The target is a carrier domain-containing protein from Streptomycetaceae.

Target sequence: MKVEEVVRCLLTDKFGVDASDIESHVPLRRLRMDSLALEELRLLVEERLDVDLDAVELTSRDTVGHLLGAVQSAARNGGTA

Starting nanobody sequence: EVQLVESGGGLVQPGGSLRLSCAASGFTFSDHNMSWVRQAPGKGLEWIGRINKNGKANYNPSLKSLVTISRDNSKNTLYLQMNSLRAEDTATYYCATMGTEGDDYGRLAYWGQGTTVTVSS

Structure prediction before any mutation:
């Protein structure tokens, strides 16, 4: 499974984000991701990818690229194998 | 049935402190992560923080210097300590927990009725 594909699917399917708006340098607030949405996204990503994001601080000012990088880094560091 | 009941809200002066409680029943409280969320008048929902079943809390970065979340599993009670309160902290405060199945999967599915905090001189 690919991190980017999972995150993109969550944004579109669970949060109603237009796929054409999801670009690496776009701030999450431009996707209307408020603090509650970001917390729900964190929980969904943790479940789908079996990663630990507790140490990752996400704000609406962070970009899509920052989010993807943080999840990819957590997948390498926090994997169970 | 799942029940969450918030209490401890009221009027407080700017710079003041307040501790809110959330009494939980109808589920095994010690097995669930718990969250606090607030809604200021005329505004959307704002996530405050989550405390995991092991007692580790994570906070909205914009609020983390103002709040502390704790839990007492022996009393089935979740707490929110708020310090240095400002007028913009006026809101209804809710405790919530995550759903486990169906359309509620991955969402805060069970919510209390809320307790209102007013910060005003």
């Amino acid at each position: 499974m690919k991190v980017e594909e999972v995150v993109r699917c969550l944004l579109t399917d669970k949060f109603g984000v237009d796929a054409s708006d999801i670009e690496s340098h776009v701030p999450l607030r431009r996707l209307r991701m408020d603090s509650l949405a970001l917390e729900e996204l964190r929980l969904l990503v943790e479940e789908r990818l079996d990663v630990d994001l507790d140490a990752v601080e996400l704000t609406s000012r962070d970009t899509v690229g920052h989010l993807l990088g943080a999840v990819q880094s957590a997948a390498r560091n926090g994997g169970t194998a | 049935e799942v029940q969450l009941v918030e209490s401890g809200g009221g009027l407080v002066q700017p710079g003041g402190s307040l501790r809110l409680s959330c009494a939980a029943s109808g589920f095994t409280f010690s097995d669930h992560n718990m969250s606090w969320v607030r809604q200021a008048p005329g505004k959307g929902l704002e996530w405050i923080g989550r405390i995991n079943k092991n007692g580790k809390a994570n906070y909205n970065p914009s609020l983390k210097s103002l709040v502390t979340i704790s839990r007492d599993n022996s009393k089935n009670t979740l707490y929110l300590q708020m310090n240095s309160l400002r007028a913009e902290d006026t809101a209804t405060y809710y405790c919530a927990t995550m759903g486990t199945e169906g359309d509620d999967y991955g969402r805060l599915a069970y919510w209390g009725q809320g307790t209102t905090v007013t910060v005003s001189s």

Every structure and change in binding described here is a computed prediction, not an experimental observation.

## Trial 1

We begin with R50H+N52H+R107W, numbering each chain sequentially. In the binder's CDR2, Arg50 forms salt bridges with target Glu39 and Asp54, rests against Leu43 and lies near the like-charged Arg42. Binder Asn52 grazes target Asp54, and Arg107, in CDR3, hydrogen-bonds to the backbone of target Lys14.

We would expect this variant to bind more weakly than the start, which remains our working design. It has no reliable predicted placement. Histidine, shorter than arginine and mostly neutral, may fail to keep the salt bridges.

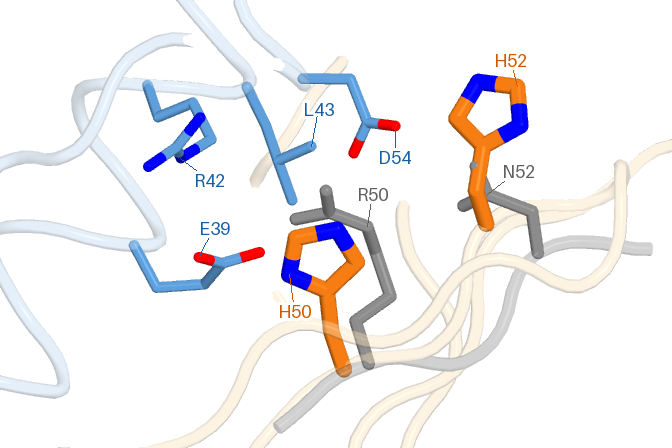
R50H+N52H beside target Glu39, Arg42, Leu43 and Asp54, with old side chains gray, new ones orange and target residues blue. Throughout, dashed lines are the polar contacts of just the one model drawn; the text goes by what most predictions agree on, which may be fewer bonds.

## Trial 2

Next comes M98E+L108N, in CDR3. Binder Met98 lies against target Leu43, while Leu108 brushes target Leu36 and Glu40.

Scoring the pair suggests poorer binding, so we leave it behind. The complex is too uncertain to read, but replacing two hydrophobic side chains with polar ones plausibly suits the target's leucines badly.

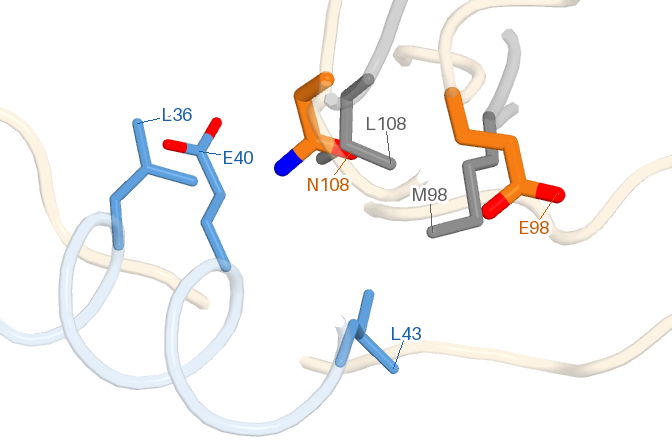
M98E+L108N with target Leu36, Glu40 and Leu43.

## Trial 3

In N58S+D103P, we change Asn58 of CDR2, which just reaches target Asp54, and Asp103 of CDR3, which has no lasting target contact.

Swapped into the working design, these mutations leave predicted binding about the same and are not kept. Ser58 hydrogen-bonds to target Asp54, and Pro103 finds no partner. A new hydrogen bond need not bring a gain, perhaps because it only replaces one with water.

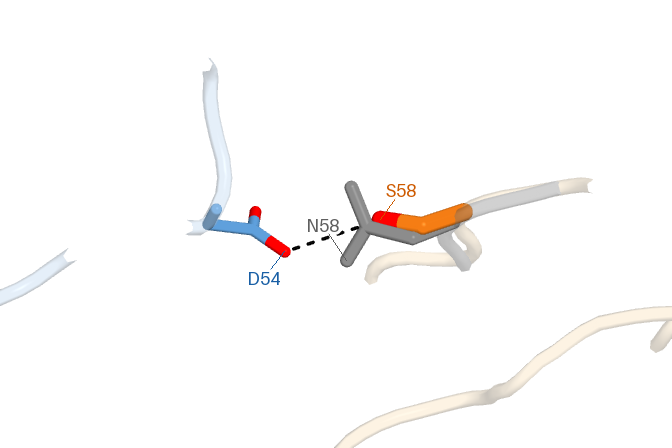
N58S next to target Asp54.

## Trial 4

Now take K56H+N58R, both in CDR2. Lys56 forms a salt bridge with target Asp54, the residue that Asn58 grazes.

We would expect this variant to bind about as tightly as the working design, which stays. His56 hydrogen-bonds to target Asp54, and Arg58 presses against target Arg42 despite their like charges. Binder Arg50 loses its bridge to target Glu39 and its packing on Leu43, but also escapes Arg42. These shifts may cancel.

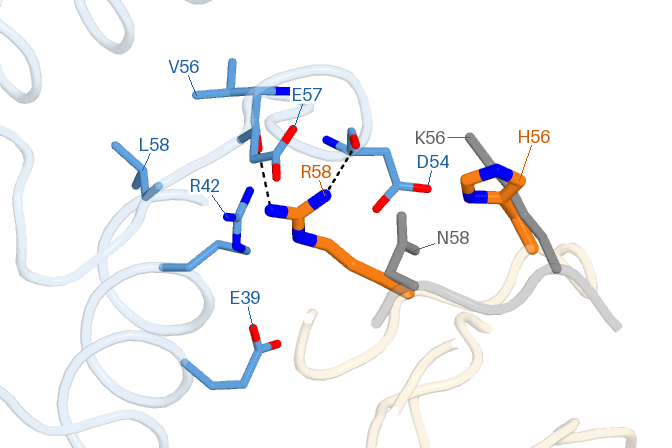
K56H+N58R among target residues including Glu39, Arg42, Asp54 and Glu57.

## Trial 5

K56Y+L108R replaces the lysine paired with target Asp54 and the leucine that lightly touches target Leu36 and Glu40.

Scoring this combination suggests poorer binding, and we set it aside. No dependable pose emerges. Losing a charge pair could matter, as could putting a charge beside the target's hydrophobic Leu36.

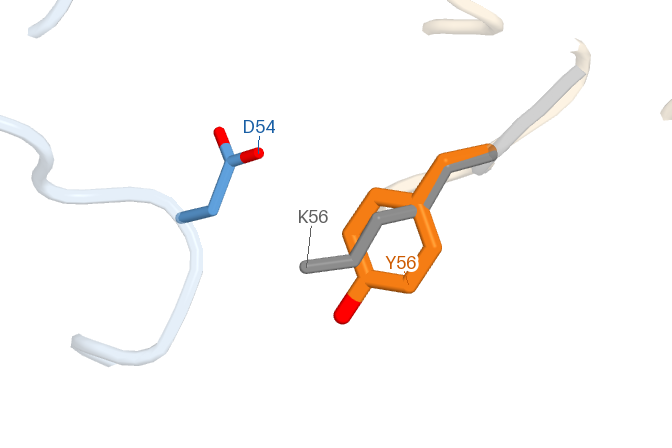
K56Y near target Asp54, with the variant laid onto the earlier design's pose.

## Trial 6

With R50P+R107L, we replace both the arginine bridging target Glu39 and Asp54 and the one bonded to target Lys14's backbone.

In the working design, this swap hardly alters predicted binding and is not adopted. The nanobody sits differently, with Pro50 against target Leu43 and Leu107 against target Phe15, Leu36, Ala37 and Glu40. Nonpolar packing in this other pose may make up for the missing salt bridges.

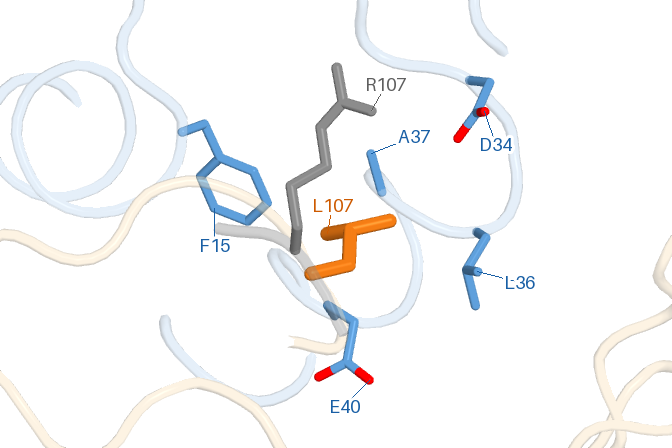
R107L with target Phe15, Leu36, Ala37 and Glu40, the old binder laid onto the new pose.

## Trial 7

Consider N52D+N58T+M98A. Both binder asparagines skim target Asp54, and Met98 leans on target Leu43.

We would expect binding about as tight as before, so the working design stands. Thr58 hydrogen-bonds to target Asp54, while Asp52 and Ala98 make no steady contact, and binder Pro61 comes off target Thr59. Either the methionine's packing matters little, or another change offsets its loss.

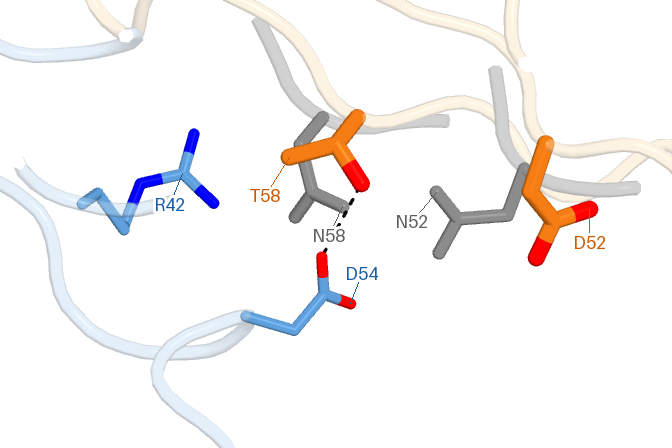
N52D+N58T beside target Arg42 and Asp54.

## Trial 8

M98P+R107F falls entirely in CDR3, where Met98 contacts target Leu43 and Arg107 bonds to the backbone of target Lys14.

Scoring these mutations suggests far better binding, and this becomes the working design. Phe107 settles against target Leu44, Pro98 only grazes target Leu43, and binder Arg50 shifts its packing from target Leu43 to Arg42. The ring may bury hydrophobic surface, and proline may stiffen the loop, but we cannot divide the credit.

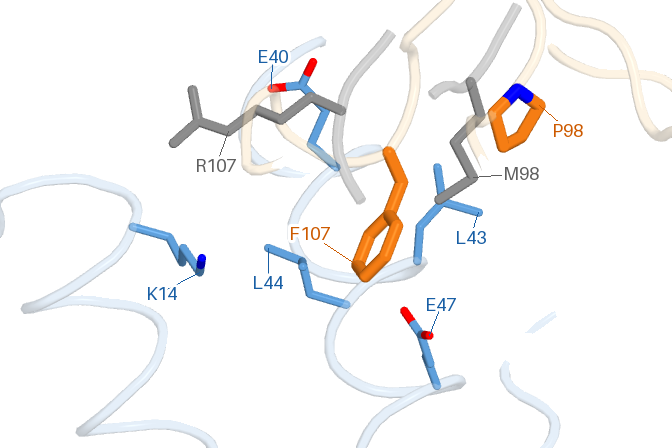
M98P+R107F with target Lys14, Glu40, Leu43, Leu44 and Glu47.

## Trial 9

Y59V+F107L changes Tyr59 in CDR2, which brushes target Glu57, and the phenylalanine now resting on target Leu44.

Introduced into the working design, the pair is predicted to impair binding, so we drop it. Val59 has no stable contact, and Leu107 meets target Glu40 instead of Leu44. The smaller side chains may fit the surface less well, though either mutation could be responsible.

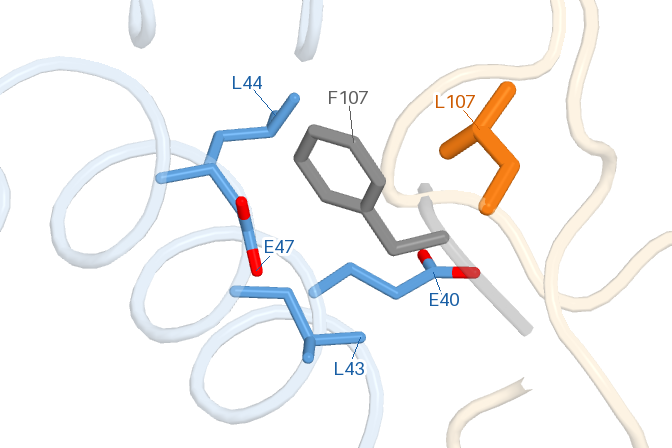
F107L near target Glu40, Leu43, Leu44 and Glu47.

## Trial 10

Here we have N58S+D103R+F107R. Beforehand, Asn58 lightly touches target Asp54, Asp103 has no steady partner, and Phe107 lies on target Leu44.

We would expect this variant to bind about as tightly as the working design, which we retain. Ser58 only grazes target Asp54 and Arg103 stays unengaged, but Arg107 packs against target Glu40 and forms a salt bridge with it. That pairing may compensate for the lost ring.

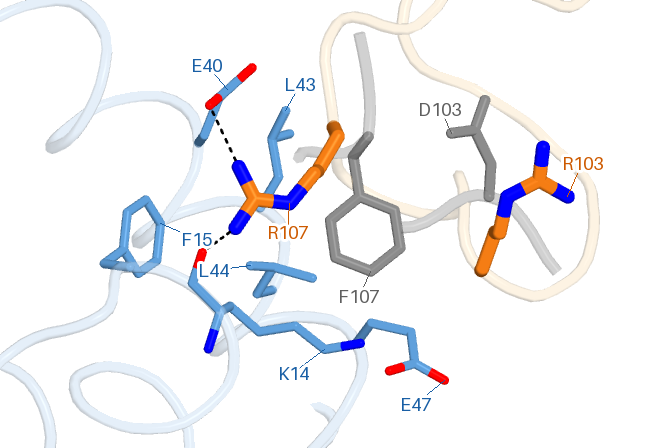
D103R+F107R with target residues including Lys14, Glu40 and Leu44.

## Trial 11

N58Y+F107R again replaces the asparagine at the edge of target Asp54 and the phenylalanine on target Leu44.

Scoring it suggests better binding, and we carry both mutations forward. Tyr58 packs against target Asp54, while Arg107 only skims target Glu40 and Leu43. Binder Lys56 loses its salt bridge, and binder Arg50 and Pro61 stop packing on target Glu39 and Glu57, respectively. Since trial 10 also contains F107R, tyrosine's broad ring is the likelier source of the gain, though it is not tested alone.

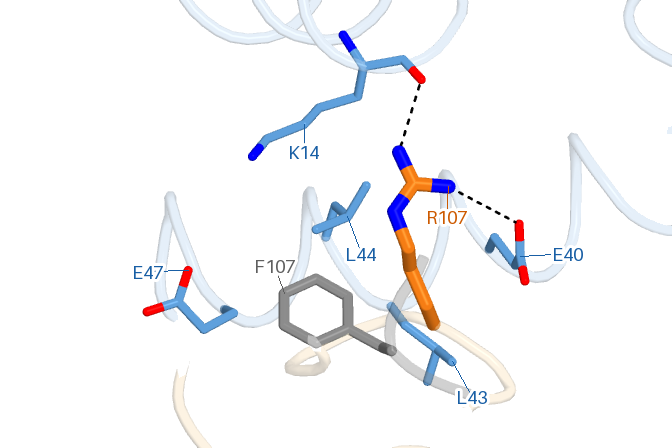
F107R beside target Lys14, Glu40, Leu43, Leu44 and Glu47.

## Trial 12

We turn to R50N+L108N. Arg50 now bridges target Glu39 and Asp54, bonds to the Asp54 backbone and lies against Arg42. Binder Leu108 packs against target Leu36, and its backbone hydrogen-bonds to target Glu40.

Swapped into the working design, these mutations sharply impair predicted binding and are discarded. There is no trustworthy pose, but short, neutral asparagine presumably replaces neither arginine's charge and reach nor leucine's hydrophobic surface.

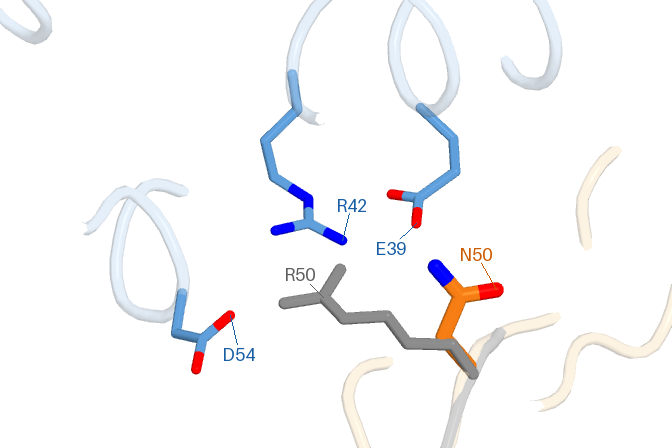
R50N with target Glu39, Arg42 and Asp54, the variant overlaid on the earlier design's pose.

## Trial 13

R50N+Y105H+L108K alters the arginine between target Glu39 and Asp54, the CDR3 tyrosine resting on target Glu47, and the leucine on target Leu36.

We would expect much weaker binding, so the working design is unchanged. The variant cannot be placed with confidence. It shares R50N and the loss of Leu108 with trial 12, so both remain suspects.

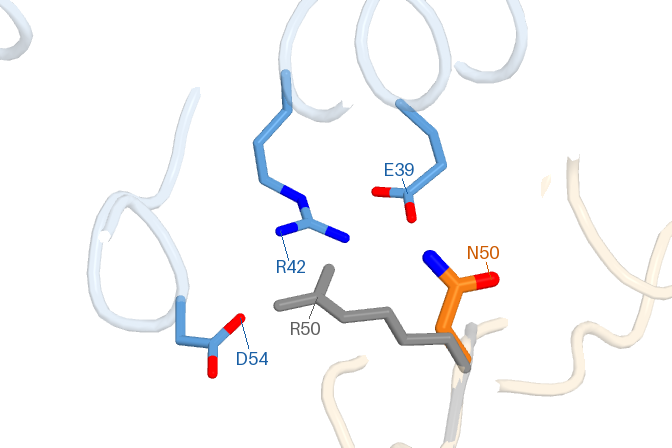
R50N, superimposed on the earlier design's pose, near target Glu39, Arg42 and Asp54.

## Trial 14

Next is R50D+Y58H+R107E. Arg50 pairs with target Glu39 and Asp54, Tyr58 lies against that same aspartate, and Arg107 brushes target Glu40 and Leu43.

Scoring the three together suggests far poorer binding, and none is kept. No clear arrangement is predicted. A reasonable inference is repulsion, since two positive side chains turn negative opposite an acidic surface.

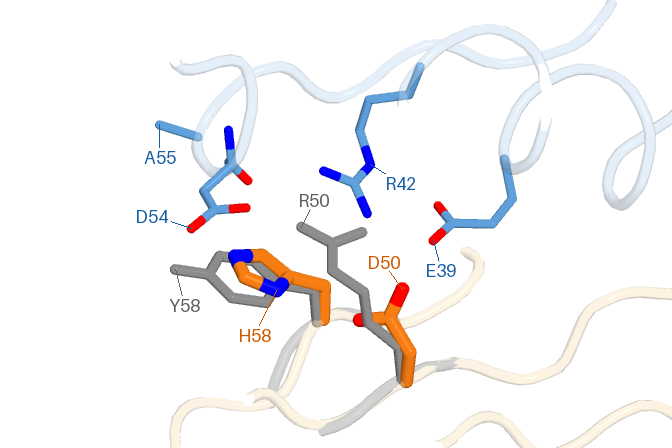
R50D+Y58H with target Glu39, Arg42, Asp54 and Ala55, the variant laid onto the earlier design's pose.

## Trial 15

R50E+Y105H replaces the arginine bridging target Glu39 and Asp54, along with the tyrosine against target Glu47.

Placed in the working design, this change severely impairs computed binding, and we pass it over. Its contacts are uncertain. Glutamate might seem a partner for target Arg42, but repulsion from the two nearby acids probably outweighs that, and His105 may add a cost.

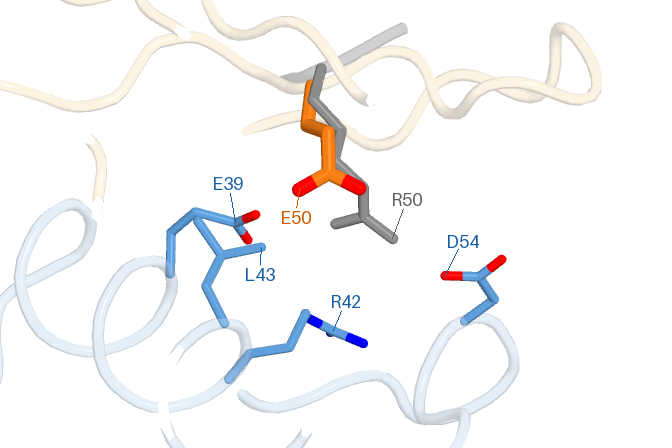
R50E among target Glu39, Arg42, Leu43 and Asp54.

## Trial 16

In Y58R+G106A, we change the tyrosine on target Asp54 and a CDR3 glycine that just reaches target Glu40, Leu43 and Leu44.

We would expect this variant to bind far more weakly, so it goes no further. Yet Arg58 gains a salt bridge and a backbone hydrogen bond with target Asp54, and Ala106 packs against target Leu43 and Leu44. Arg58 also presses on the target's positive Arg42, while binder Arg50 loses its contacts with that residue and the Asp54 backbone. The arginines may compete, or the loop may need glycine's flexibility.

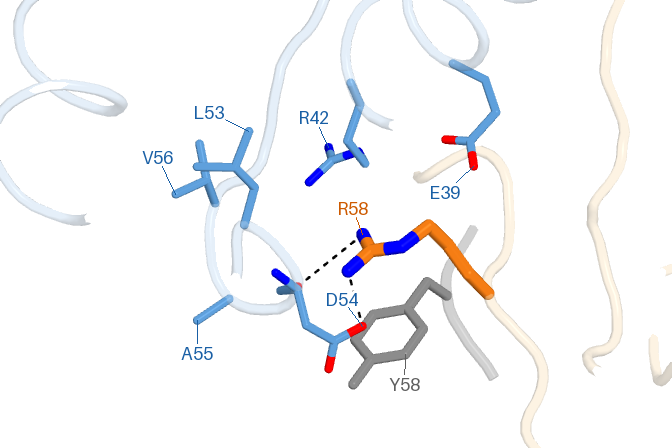
Y58R with target residues including Glu39, Arg42 and Asp54.

## Trial 17

G99A+D103P+Y105F lies wholly in CDR3. Gly99 and Asp103 have no persistent target contact, and Tyr105 rests on target Glu47.

Scoring this set suggests better binding, making it the working design. Phe105 contacts target Leu44 as well as Glu47, Ala99 and Pro103 remain unengaged, and binder Arg50 loses its bond to target Asp54's backbone. A less polar ring may suit the leucine, while alanine and proline may steady the loop, but the contributions cannot be separated.

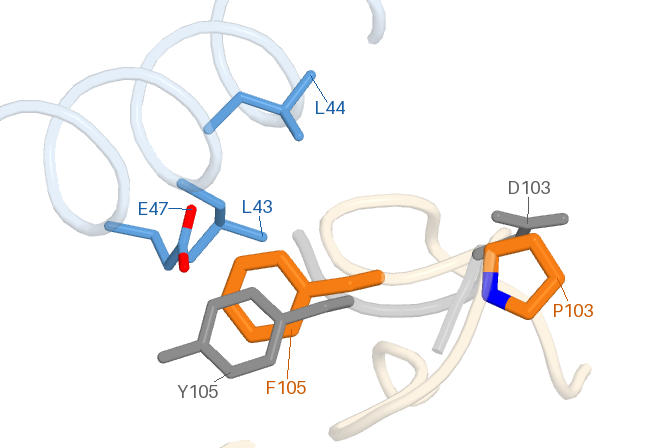
D103P+Y105F with target Leu43, Leu44 and Glu47.

## Trial 18

Now consider R50Y+R107Q. Arg50 still bridges target Glu39 and Asp54, and Arg107 now has both a salt bridge to target Glu40 and a hydrogen bond to target Lys14's backbone.

Swapped into the working design, the pair greatly impairs predicted binding and is rejected. No convincing pose results. Removing both positive charges probably leaves the target's acids short of partners.

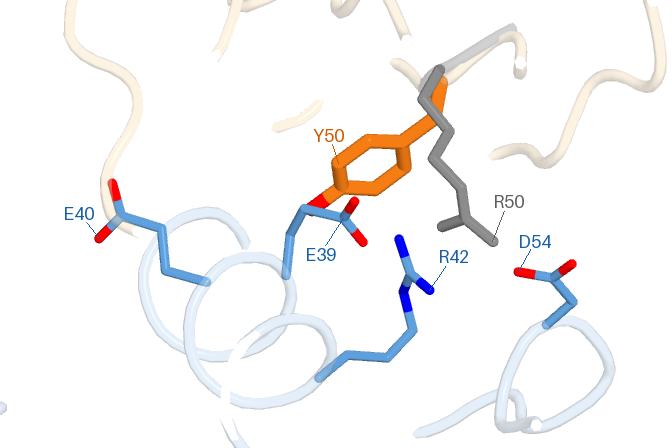
R50Y near target Glu39, Glu40, Arg42 and Asp54, the variant overlaid on the earlier design's pose.

## Trial 19

Y58W+G106N changes Tyr58, which both packs against and hydrogen-bonds to target Asp54, and Gly106, which skims target Glu40, Leu43 and Leu44.

We would expect much weaker binding, and the working design stays. Trp58 lies on target Asp54 and bonds to its backbone. Asn106 bonds to target Leu43's backbone and packs against Leu43 and Leu44. Binder Arg50 and Arg107 gain packing, although Asn52 loses its hydrogen bond to target Asp54. These contacts do not explain so large a drop; crowding or loop strain might.

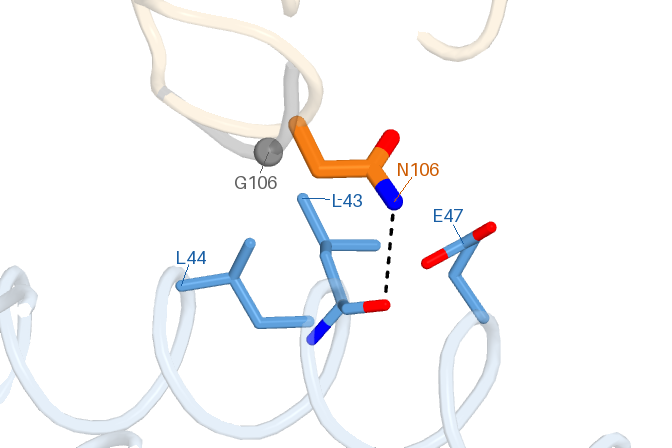
G106N beside target Leu43, Leu44 and Glu47.

## What the predictions favor

The best design comes from trial 17 and is predicted to bind far better than the start. It carries N58Y+M98P+G99A+D103P+Y105F, with position 107 back to arginine.

Final sequence: EVQLVESGGGLVQPGGSLRLSCAASGFTFSDHNMSWVRQAPGKGLEWIGRINKNGKAYYNPSLKSLVTISRDNSKNTLYLQMNSLRAEDTATYYCATPATEGPDFGRLAYWGQGTTVTVSS

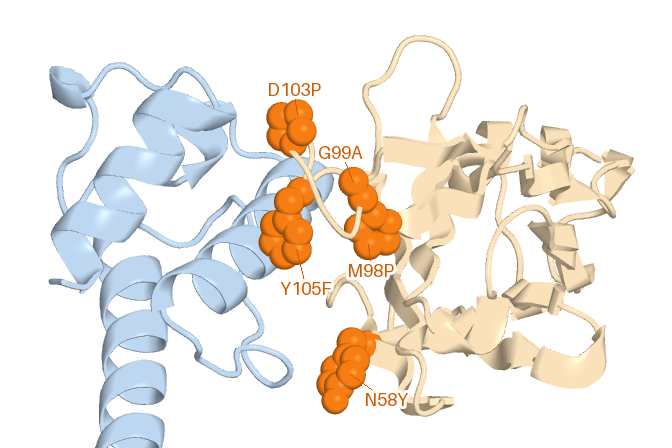
The whole final complex, with the target pale blue, the binder pale orange and side chains that differ from the start as orange spheres.

So what does this target want? The predictions favor positive side chains facing its acids. Binder Arg50 pairs with target Glu39 and Asp54, Lys64 with target Glu57, and Arg107 with target Glu40, though phenylalanine also serves at 107. Around target Asp54, they favor a binder tyrosine at 58, which packs and hydrogen-bonds, supported by Asn52.

They also favor nonpolar cover for the target's helical leucines. Binder Leu45, Trp47, Leu108 and Trp111 gather on target Leu36, Pro98 meets target Leu43, and Phe105 meets target Leu44 and Glu47. Framework Pro61 rests on the target's loop at Glu57 and Thr59, although no trial tests the framework contacts. In CDR3, Ala99 and Pro103 may help through loop shape.

The predictions argue against acids at binder positions 50 and 107, polar replacements for Leu108, and changing Tyr58 and Gly106 together, even when that adds contacts. Each warning comes from combined mutations. The most repeated concerns Arg50: every variant lacking it is predicted to bind more weakly, except one that breaks even in a different pose. For this pose, the predictions favor keeping that arginine.